Side-chain changes in a nanobody against a DUF3237 protein

The target was a DUF3237 domain-containing protein from Hyphomicrobiales, possibly a single domain of it. Its site comprised a short helix, neighbouring strands and several loops.

Target sequence: MTAPTVPTLEKVMTMEATIDPPQQVGADLSIFNVPDGTITGDGFSAKIIAPSADWARPVSDNVLGLDVRLSAQTEAEHYLYFTYFGRVVITENVAGKMAGGEEVHGSEMYFTTNPIVKTNDPALAWMNDTIFVGKMQRTTSASTTSQGHLVYDVYKVV

Starting binder, a 126-residue nanobody: EVQLVESGGGLVQPGGSLRLSCAASGRLSRFLYVAWYRQAPGKGRELVAGIMRSGSTNYADSVKGRFTISRDNAKNTLYLQMNSLRPEDTAVYYCVALSRGPVDDDDSYGMFKLYWGQGTLVTVSS

In silico complex, binder last:
Amino acid sequence: MTAPTVPTLEKVMTMEATIDPPQQVGADLSIFNVPDGTITGDGFSAKIIAPSADWARPVSDNVLGLDVRLSAQTEAEHYLYFTYFGRVVITENVAGKMAGGEEVHGSEMYFTTNPIVKTNDPALAWMNDTIFVGKMQRTTSASTTSQGHLVYDVYKVV
Amino acid sequence: EVQLVESGGGLVQPGGSLRLSCAASGRLSRFLYVAWYRQAPGKGRELVAGIMRSGSTNYADSVKGRFTISRDNAKNTLYLQMNSLRPEDTAVYYCVALSRGPVDDDDSYGMFKLYWGQGTLVTVSS
Repeated sequence: MTAPTVPTLEKVMTMEATIDPPQQVGADLSIFNVPDGTITGDGFSAKIIAPSADWARPVSDNVLGLDVRLSAQTEAEHYLYFTYFGRVVITENVAGKMAGGEEVHGSEMYFTTNPIVKTNDPALAWMNDTIFVGKMQRTTSASTTSQGHLVYDVYKVV
Repeated sequence: EVQLVESGGGLVQPGGSLRLSCAASGRLSRFLYVAWYRQAPGKGRELVAGIMRSGSTNYADSVKGRFTISRDNAKNTLYLQMNSLRPEDTAVYYCVALSRGPVDDDDSYGMFKLYWGQGTLVTVSS
């Protein structure tokens, strides 16, 4: 048996989520509720349900650390539970787009996560044994008065 | 309540120079990124130049080599030096600031917030 010399990524699902304005707990913590969204993949869909949120913290001046716990229910009425950390890097070009109210695309910004999934759905049991990588596809930031939006692809490591 | 107030606009001939200033009511150093945007009549807003707290800058291709952004954190002022002005530079110029969190009422950081000034008109015409 020959092991691969380089791990590869296979896209397996896409998450589309609404992000509430932040709860500013302090200089080092913002909590972003995720009240709504969908997760779709080959042969399944799921709706994001409560509780789902990001306990975000700055890592450095221009880097935001994500800390997400997210629950969803499949069409078969089983549960998916995502936990992940992430890094969102704001360069000057990204900051310019954000300042102009423009949507940011995944090719323009480092926005990457490490999901772990737990599920009781028998058709999706393989997810319990899988390492994932998440990558932002496109996003519009939440502000203090308006919701944000995130489309986000999840890949399994093979 | 962060306020950004632009000044220095006016009428100038092609080839001329202007220096725009943006005074911030809060501490300019609290913003991750400060920038100048412009809006020509009938057009959308476009980035002109911006500067990160770290000092890194970006410029629109149309202004590179002619415009220089700078800031003075001690004076809470952002500057745009505009040289070799052209008629297509005619626009309302806006000072824009991006904060990692709310700066309206305190120094807390969190999700990004966007602040706009009222704008200053630059007209480049014979």

Numbering runs sequentially along each chain, without an antibody scheme. The binder's CDR1, CDR2 and framework met the target helix spanning Glu92 to Gly100, while CDR3 reached both that helix and the target loop around Asp61. All structures and effects on binding described here came from structure prediction, and none was measured in a laboratory. Each trial altered the parent, the best design up to that point.

1. The binder received two changes, tyrosine 33 to glycine in CDR1 and serine 108 to glycine in CDR3. Tyr33 had rested on target Glu92, Ala95 and Gly96, while Ser108 had no steady contact. The variant was a poorer predicted binder and was set aside. It could not be placed reliably on the target. Loss of the ring against the helix was the likelier cause, though neither change was tested alone.

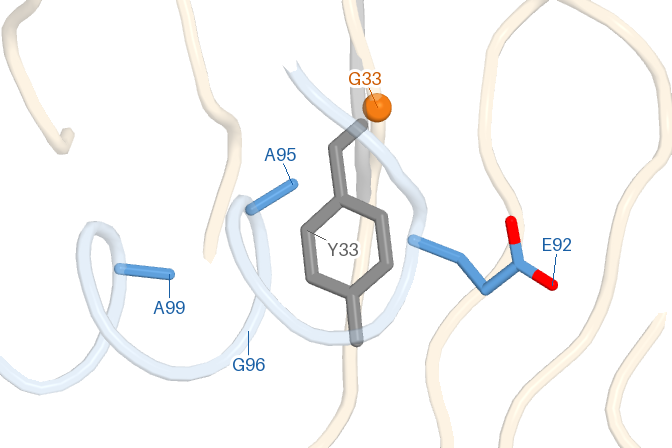
Tyrosine 33 to glycine, overlaid on the parent's pose, with the old side chain in gray, the new residue in orange and target Glu92, Ala95, Gly96 and Ala99 in blue. The close-ups each come from a single predicted structure, whose polar contacts are dashed; the description keeps to bonds found in a majority of the models.

2. In CDR3, the change was arginine 100 to tryptophan. The arginine had touched target Pro58 and Asp61 and hydrogen-bonded to the backbones of Ser60 and Asp61. This gave a better predicted binder, which became the parent. Trp100 kept the Asp61 backbone bond and lay against target Pro58, Asn62, Val63, Leu64 and Ile90. That largely nonpolar patch probably suited a broad hydrophobic ring better than a charged chain.

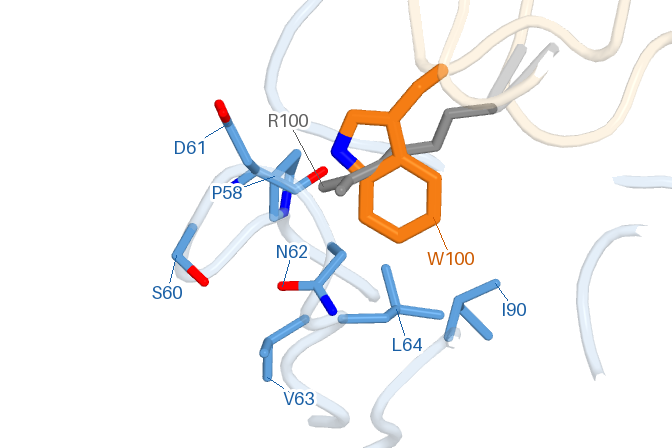
Arginine 100 to tryptophan, with target Pro58, Asp61, Val63, Leu64 and Ile90.

3. Leucine 114 to tyrosine altered a CDR3 residue that touched target Ala99. Predicted binding was about the same, so the parent stayed. The tyrosine also reached target Gly101, Ser141, Ala142 and Ser143, but binder Tyr37 and Arg53 lost hydrogen bonds to the target backbone. Gains and losses may have cancelled.

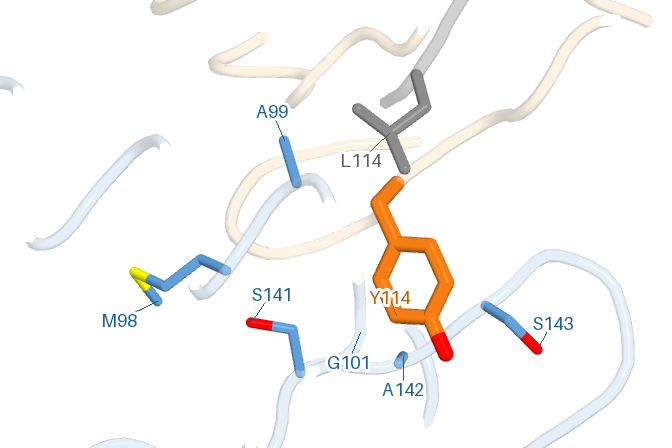
Leucine 114 to tyrosine, beside target Ala99, Gly101 and Ser141 to Ser143.

4. This trial combined tyrosine 33 to serine with glycine 110 to leucine. Tyr33 had lain along the target helix, and Gly110 in CDR3 had grazed target Gln24. The result was a far poorer predicted binder and was dropped. The pose shifted, leaving Ser33 on target Glu92 alone and Leu110 against Met98 and Ser141. Serine was probably too small to cover the helix, although the leucine could also have displaced the binder.

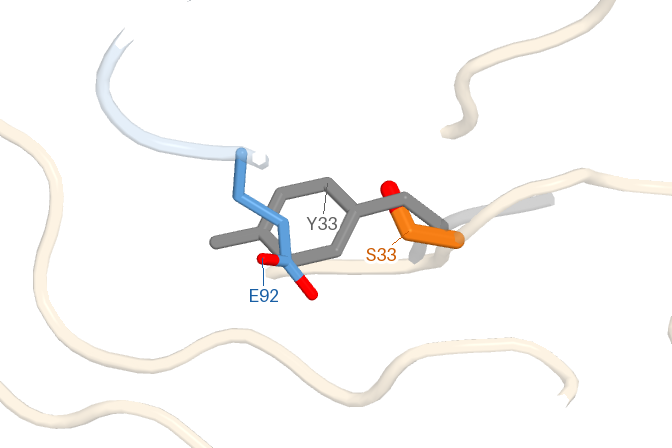
Tyrosine 33 to serine near target Glu92, with the parent overlaid on the variant's pose.

5. Threonine 57 to asparagine in CDR2 accompanied tryptophan 100 to tyrosine. Thr57 had only brushed target Glu92, whereas Trp100 had covered the nonpolar patch. The pair made a poorer predicted binder and was not kept. Asn57 remained peripheral, and Tyr100 held only target Pro58 and Leu64, without the Asp61 backbone bond. This pointed to position 100, where a hydroxyl may have fitted badly.

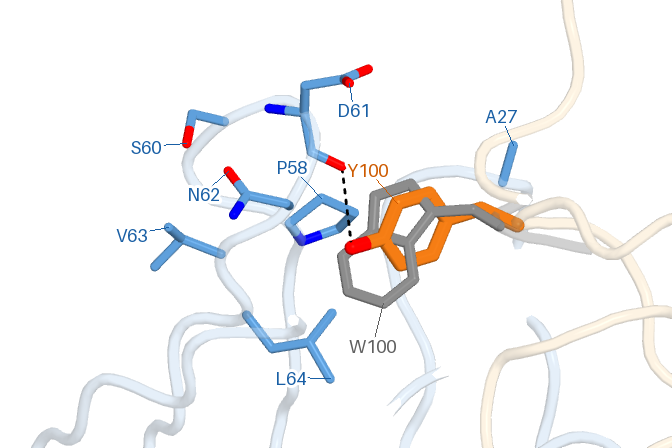
Tryptophan 100 to tyrosine, with target Pro58, Asp61, Val63 and Leu64.

6. Tryptophan 100 to arginine was paired with methionine 111 to leucine, also in CDR3. Trp100 had occupied its patch, while Met111 had touched target Ser30 and Leu64 and hydrogen-bonded through its backbone to Gln24. A poorer predicted binder resulted, and the parent stood. Leu111 kept that bond and met target Phe32 and Leu64. Arg100 formed a salt bridge with target Asp61, which apparently did not repay the lost ring packing, consistent with trial 2.

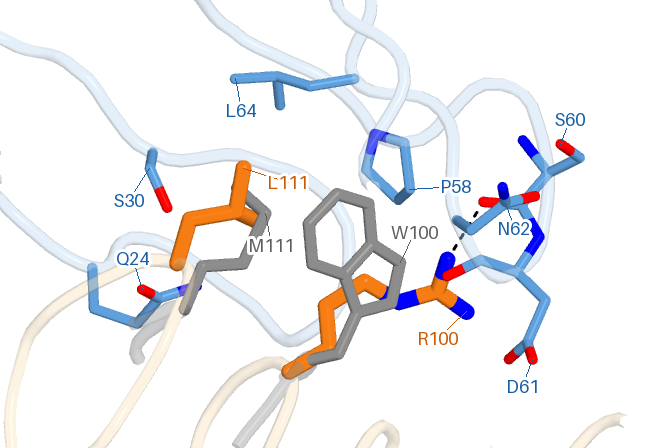
Tryptophan 100 to arginine and methionine 111 to leucine, with target Gln24, Ser30, Pro58, Asp61 and Leu64.

7. Threonine 57 to phenylalanine replaced a residue at the fringe of target Glu92. The variant was neither a better nor a poorer predicted binder and was not adopted. The ring scarcely reached Glu92 either, suggesting that this position contributed little.

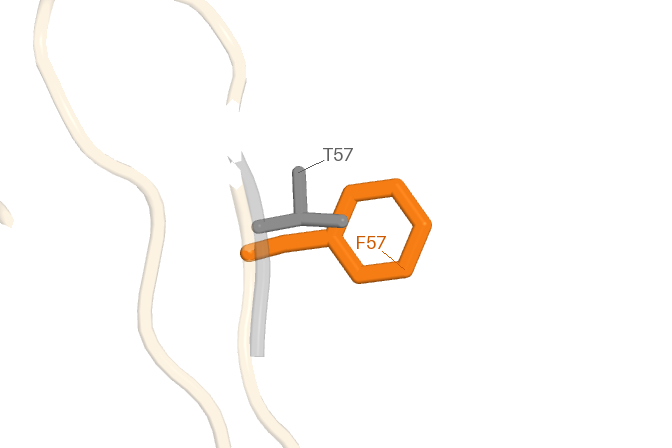
Threonine 57 to phenylalanine, with no target residue near enough to draw.

8. In CDR2, the change was arginine 53 to phenylalanine. The arginine had made a salt bridge with target Asp61 and a hydrogen bond to its backbone. This variant was a poorer predicted binder and was discarded. Phe53 leaned on target Asp61 and Asn62 but made neither polar interaction, so the acidic loop seemed to prefer a positive hydrogen-bond donor.

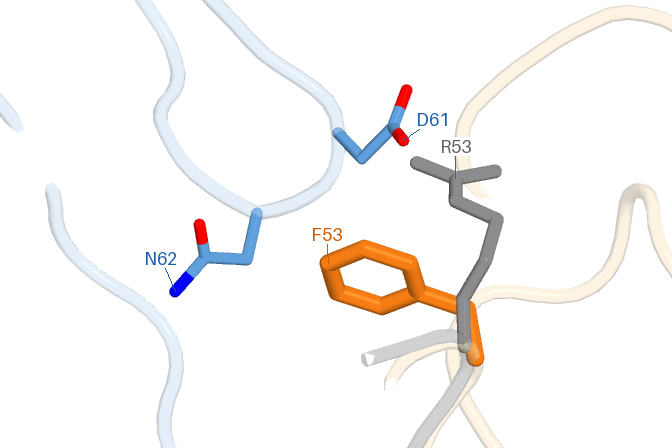
Arginine 53 to phenylalanine, beside target Asp61 and Asn62.

9. Methionine 52 to aspartate changed the adjacent CDR2 residue, which had rested against target Thr91 and Glu92. It produced a far poorer predicted binder, leaving the parent in place. No dependable pose emerged. Aspartate plausibly both removed nonpolar packing and brought a negative charge close to Glu92.

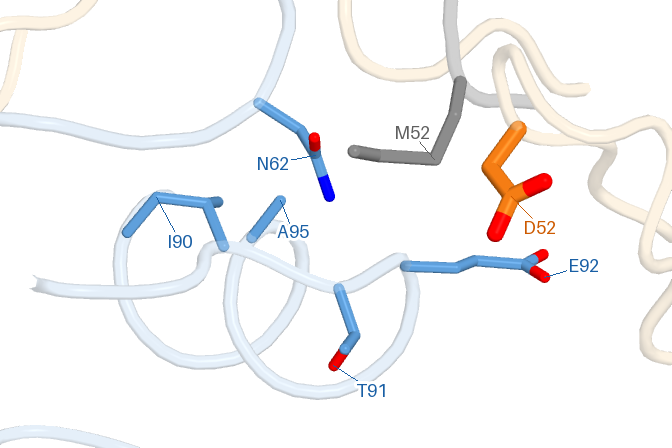
Methionine 52 to aspartate, with target Ile90, Thr91, Glu92 and Ala95.

10. Tryptophan 100 to phenylalanine came with glycine 110 to glutamate. Trp100 had spanned the patch around target Leu64, and Gly110 had hardly reached Gln24. Together the changes gave a better predicted binder, and both were carried forward. Phe100 covered the same patch without the backbone hydrogen bond, Glu110 lay against target Gln24, and binder Phe112 regained contact with target Ile90. The smaller ring may have left room for Phe112, but neither change could be credited alone.

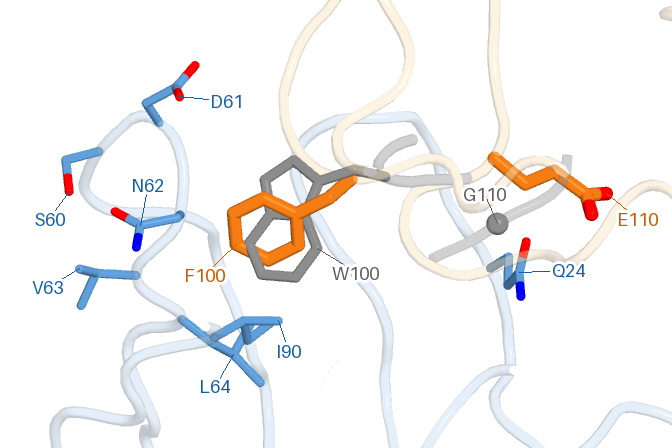
Tryptophan 100 to phenylalanine and glycine 110 to glutamate, with target Gln24, Asp61, Leu64 and Ile90.

11. The changes were tyrosine 109 to alanine and leucine 114 to serine, both in CDR3. Tyr109 had skimmed target Gly26 and Ala27, and Leu114 had touched Ala99. The variant became the parent as a better predicted binder. Ala109 settled against target Ala27, Ser114 hydrogen-bonded to the Ala99 backbone, and binder Leu98 gained target Met98 and Ala99, although Glu110 lost its packing on Gln24. Smaller side chains perhaps let the loop sit closer, but their separate effects were unresolved.

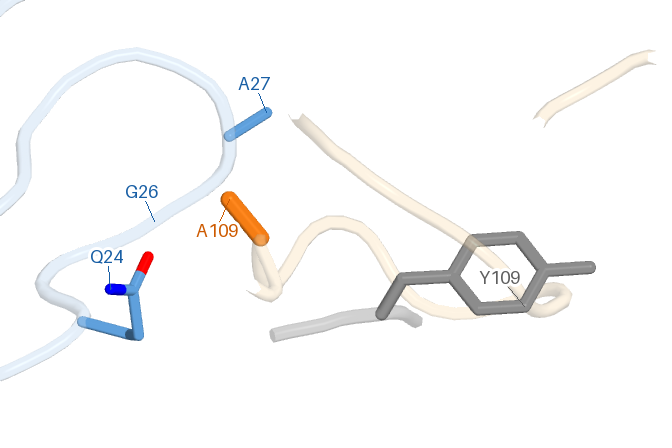
Tyrosine 109 to alanine near target Gln24, Gly26 and Ala27, with the earlier binder overlaid on the variant's pose.

12. Tyrosine 33 to arginine replaced the ring lying on target Glu92, Ala95 and Gly96. The outcome was a far poorer predicted binder, and Tyr33 was retained. The model found no reliable placement. Despite the nearby glutamate, this helix face appeared to need a flat ring more than an opposite charge, in line with the glycine and serine variants.

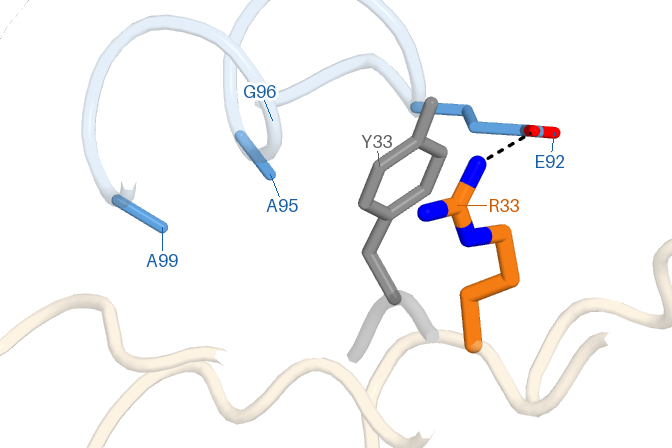
Tyrosine 33 to arginine, with target Glu92, Ala95, Gly96 and Ala99.

13. Arginine 53 to glutamate was combined with proline 102 to arginine in CDR3. Arg53 had touched target Asp61 and bonded to its backbone, while Pro102 had just reached Ala27. The combination was a poorer predicted binder and went no further. Glu53 sat close to the like charge of Asp61, and Arg102 formed a salt bridge with that same aspartate. Repulsion and the lost hydrogen bond probably outweighed the new bridge, though removing proline may also have loosened CDR3.

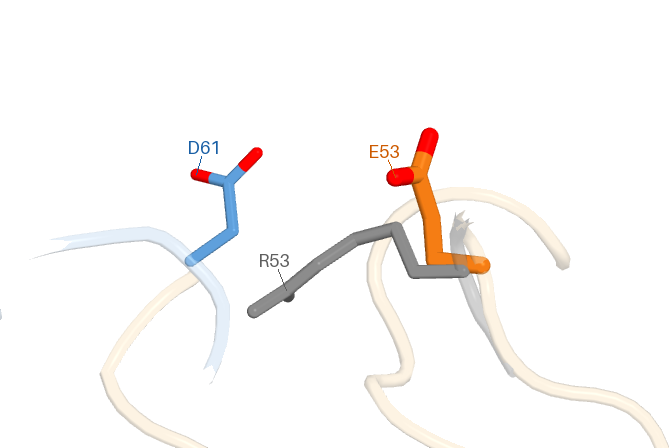
Arginine 53 to glutamate, beside target Asp61.

14. Phenylalanine 100 to tryptophan was tried with methionine 111 to isoleucine. Phe100 had filled the nonpolar patch, and Met111 had made only glancing contacts, including target Gln24 and Phe32. Predicted binding was essentially unchanged, and the parent was kept. Trp100 covered nearly the same surface, while Ile111 met target Pro22, Gln24 and Phe32 and hydrogen-bonded through its backbone to Thr144. Either ring seemed acceptable, and the contacts did not explain why the additions brought no gain.

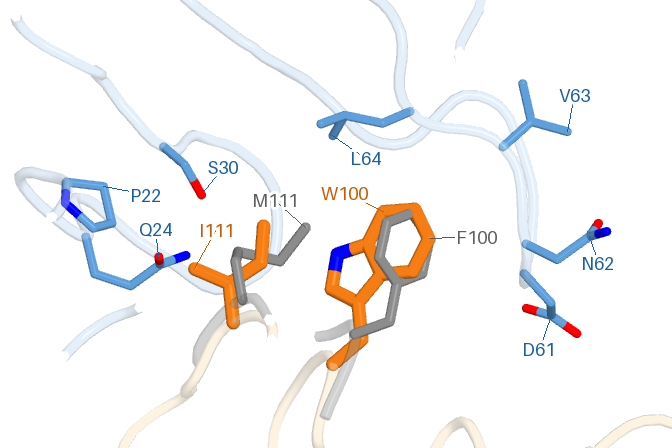
Phenylalanine 100 to tryptophan and methionine 111 to isoleucine, with target Pro22, Gln24, Val63 and Leu64.

15. Phenylalanine 112 to tyrosine added a hydroxyl to a CDR3 ring seated among target Phe32, Leu64, Ile90, Met98 and Ser141. It made a poorer predicted binder and was not retained. Tyr112 kept only Phe32 and Leu64, and binder Phe100 and Ala109 lost target Pro58 and Ala27, respectively. The mostly hydrophobic pocket probably accommodated the hydroxyl badly, disturbing the loop.

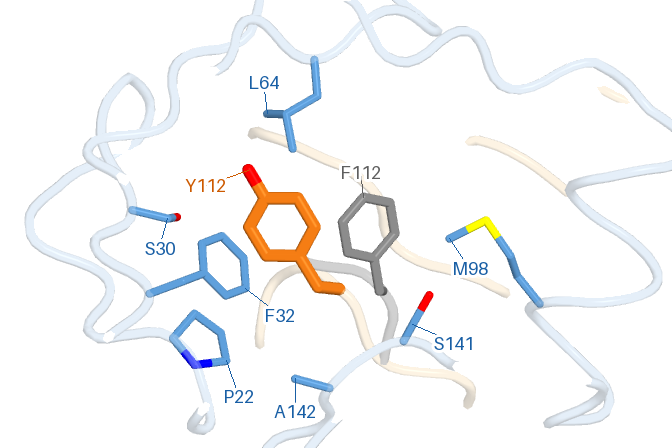
Phenylalanine 112 to tyrosine, with target Phe32, Leu64, Met98 and Ser141.

The best design came from trial 11 and was a far better predicted binder than the start, with a confidently modelled interface. It carried arginine 100 to phenylalanine, tyrosine 109 to alanine, glycine 110 to glutamate and leucine 114 to serine.

Final sequence: EVQLVESGGGLVQPGGSLRLSCAASGRLSRFLYVAWYRQAPGKGRELVAGIMRSGSTNYADSVKGRFTISRDNAKNTLYLQMNSLRPEDTAVYYCVALSFGPVDDDDSAEMFKSYWGQGTLVTVSS

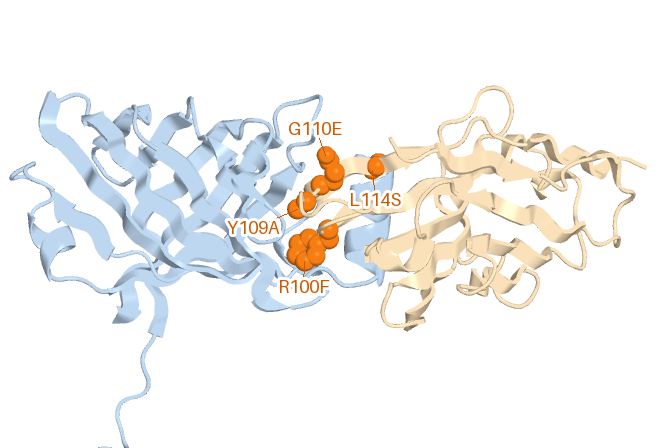
The final complex, with the target in pale blue, the binder in pale orange and side chains that differ from the start as orange spheres.

The predictions favored hydrophobic rings in CDR3 against the target surface around Leu64 and Ile90: phenylalanine or tryptophan at binder position 100, and phenylalanine at 112. They also favored binder Tyr33 on the target helix, Met52 against target Thr91 and Glu92, and Arg53 at target Asp61. Binder Leu32, Tyr37, Asn58 and Leu98 contributed contacts but were never varied. Small residues at 109 and 114 were favored as a pair, and Glu110 was introduced only alongside Phe100.

The models argued against small or charged replacements at binder position 33, acidic residues at 52 or 53, phenylalanine at 53, arginine at 100, and tyrosine at 100 or 112, although some of this evidence came from paired changes. Extra bulk at 57 or 114 brought no predicted benefit.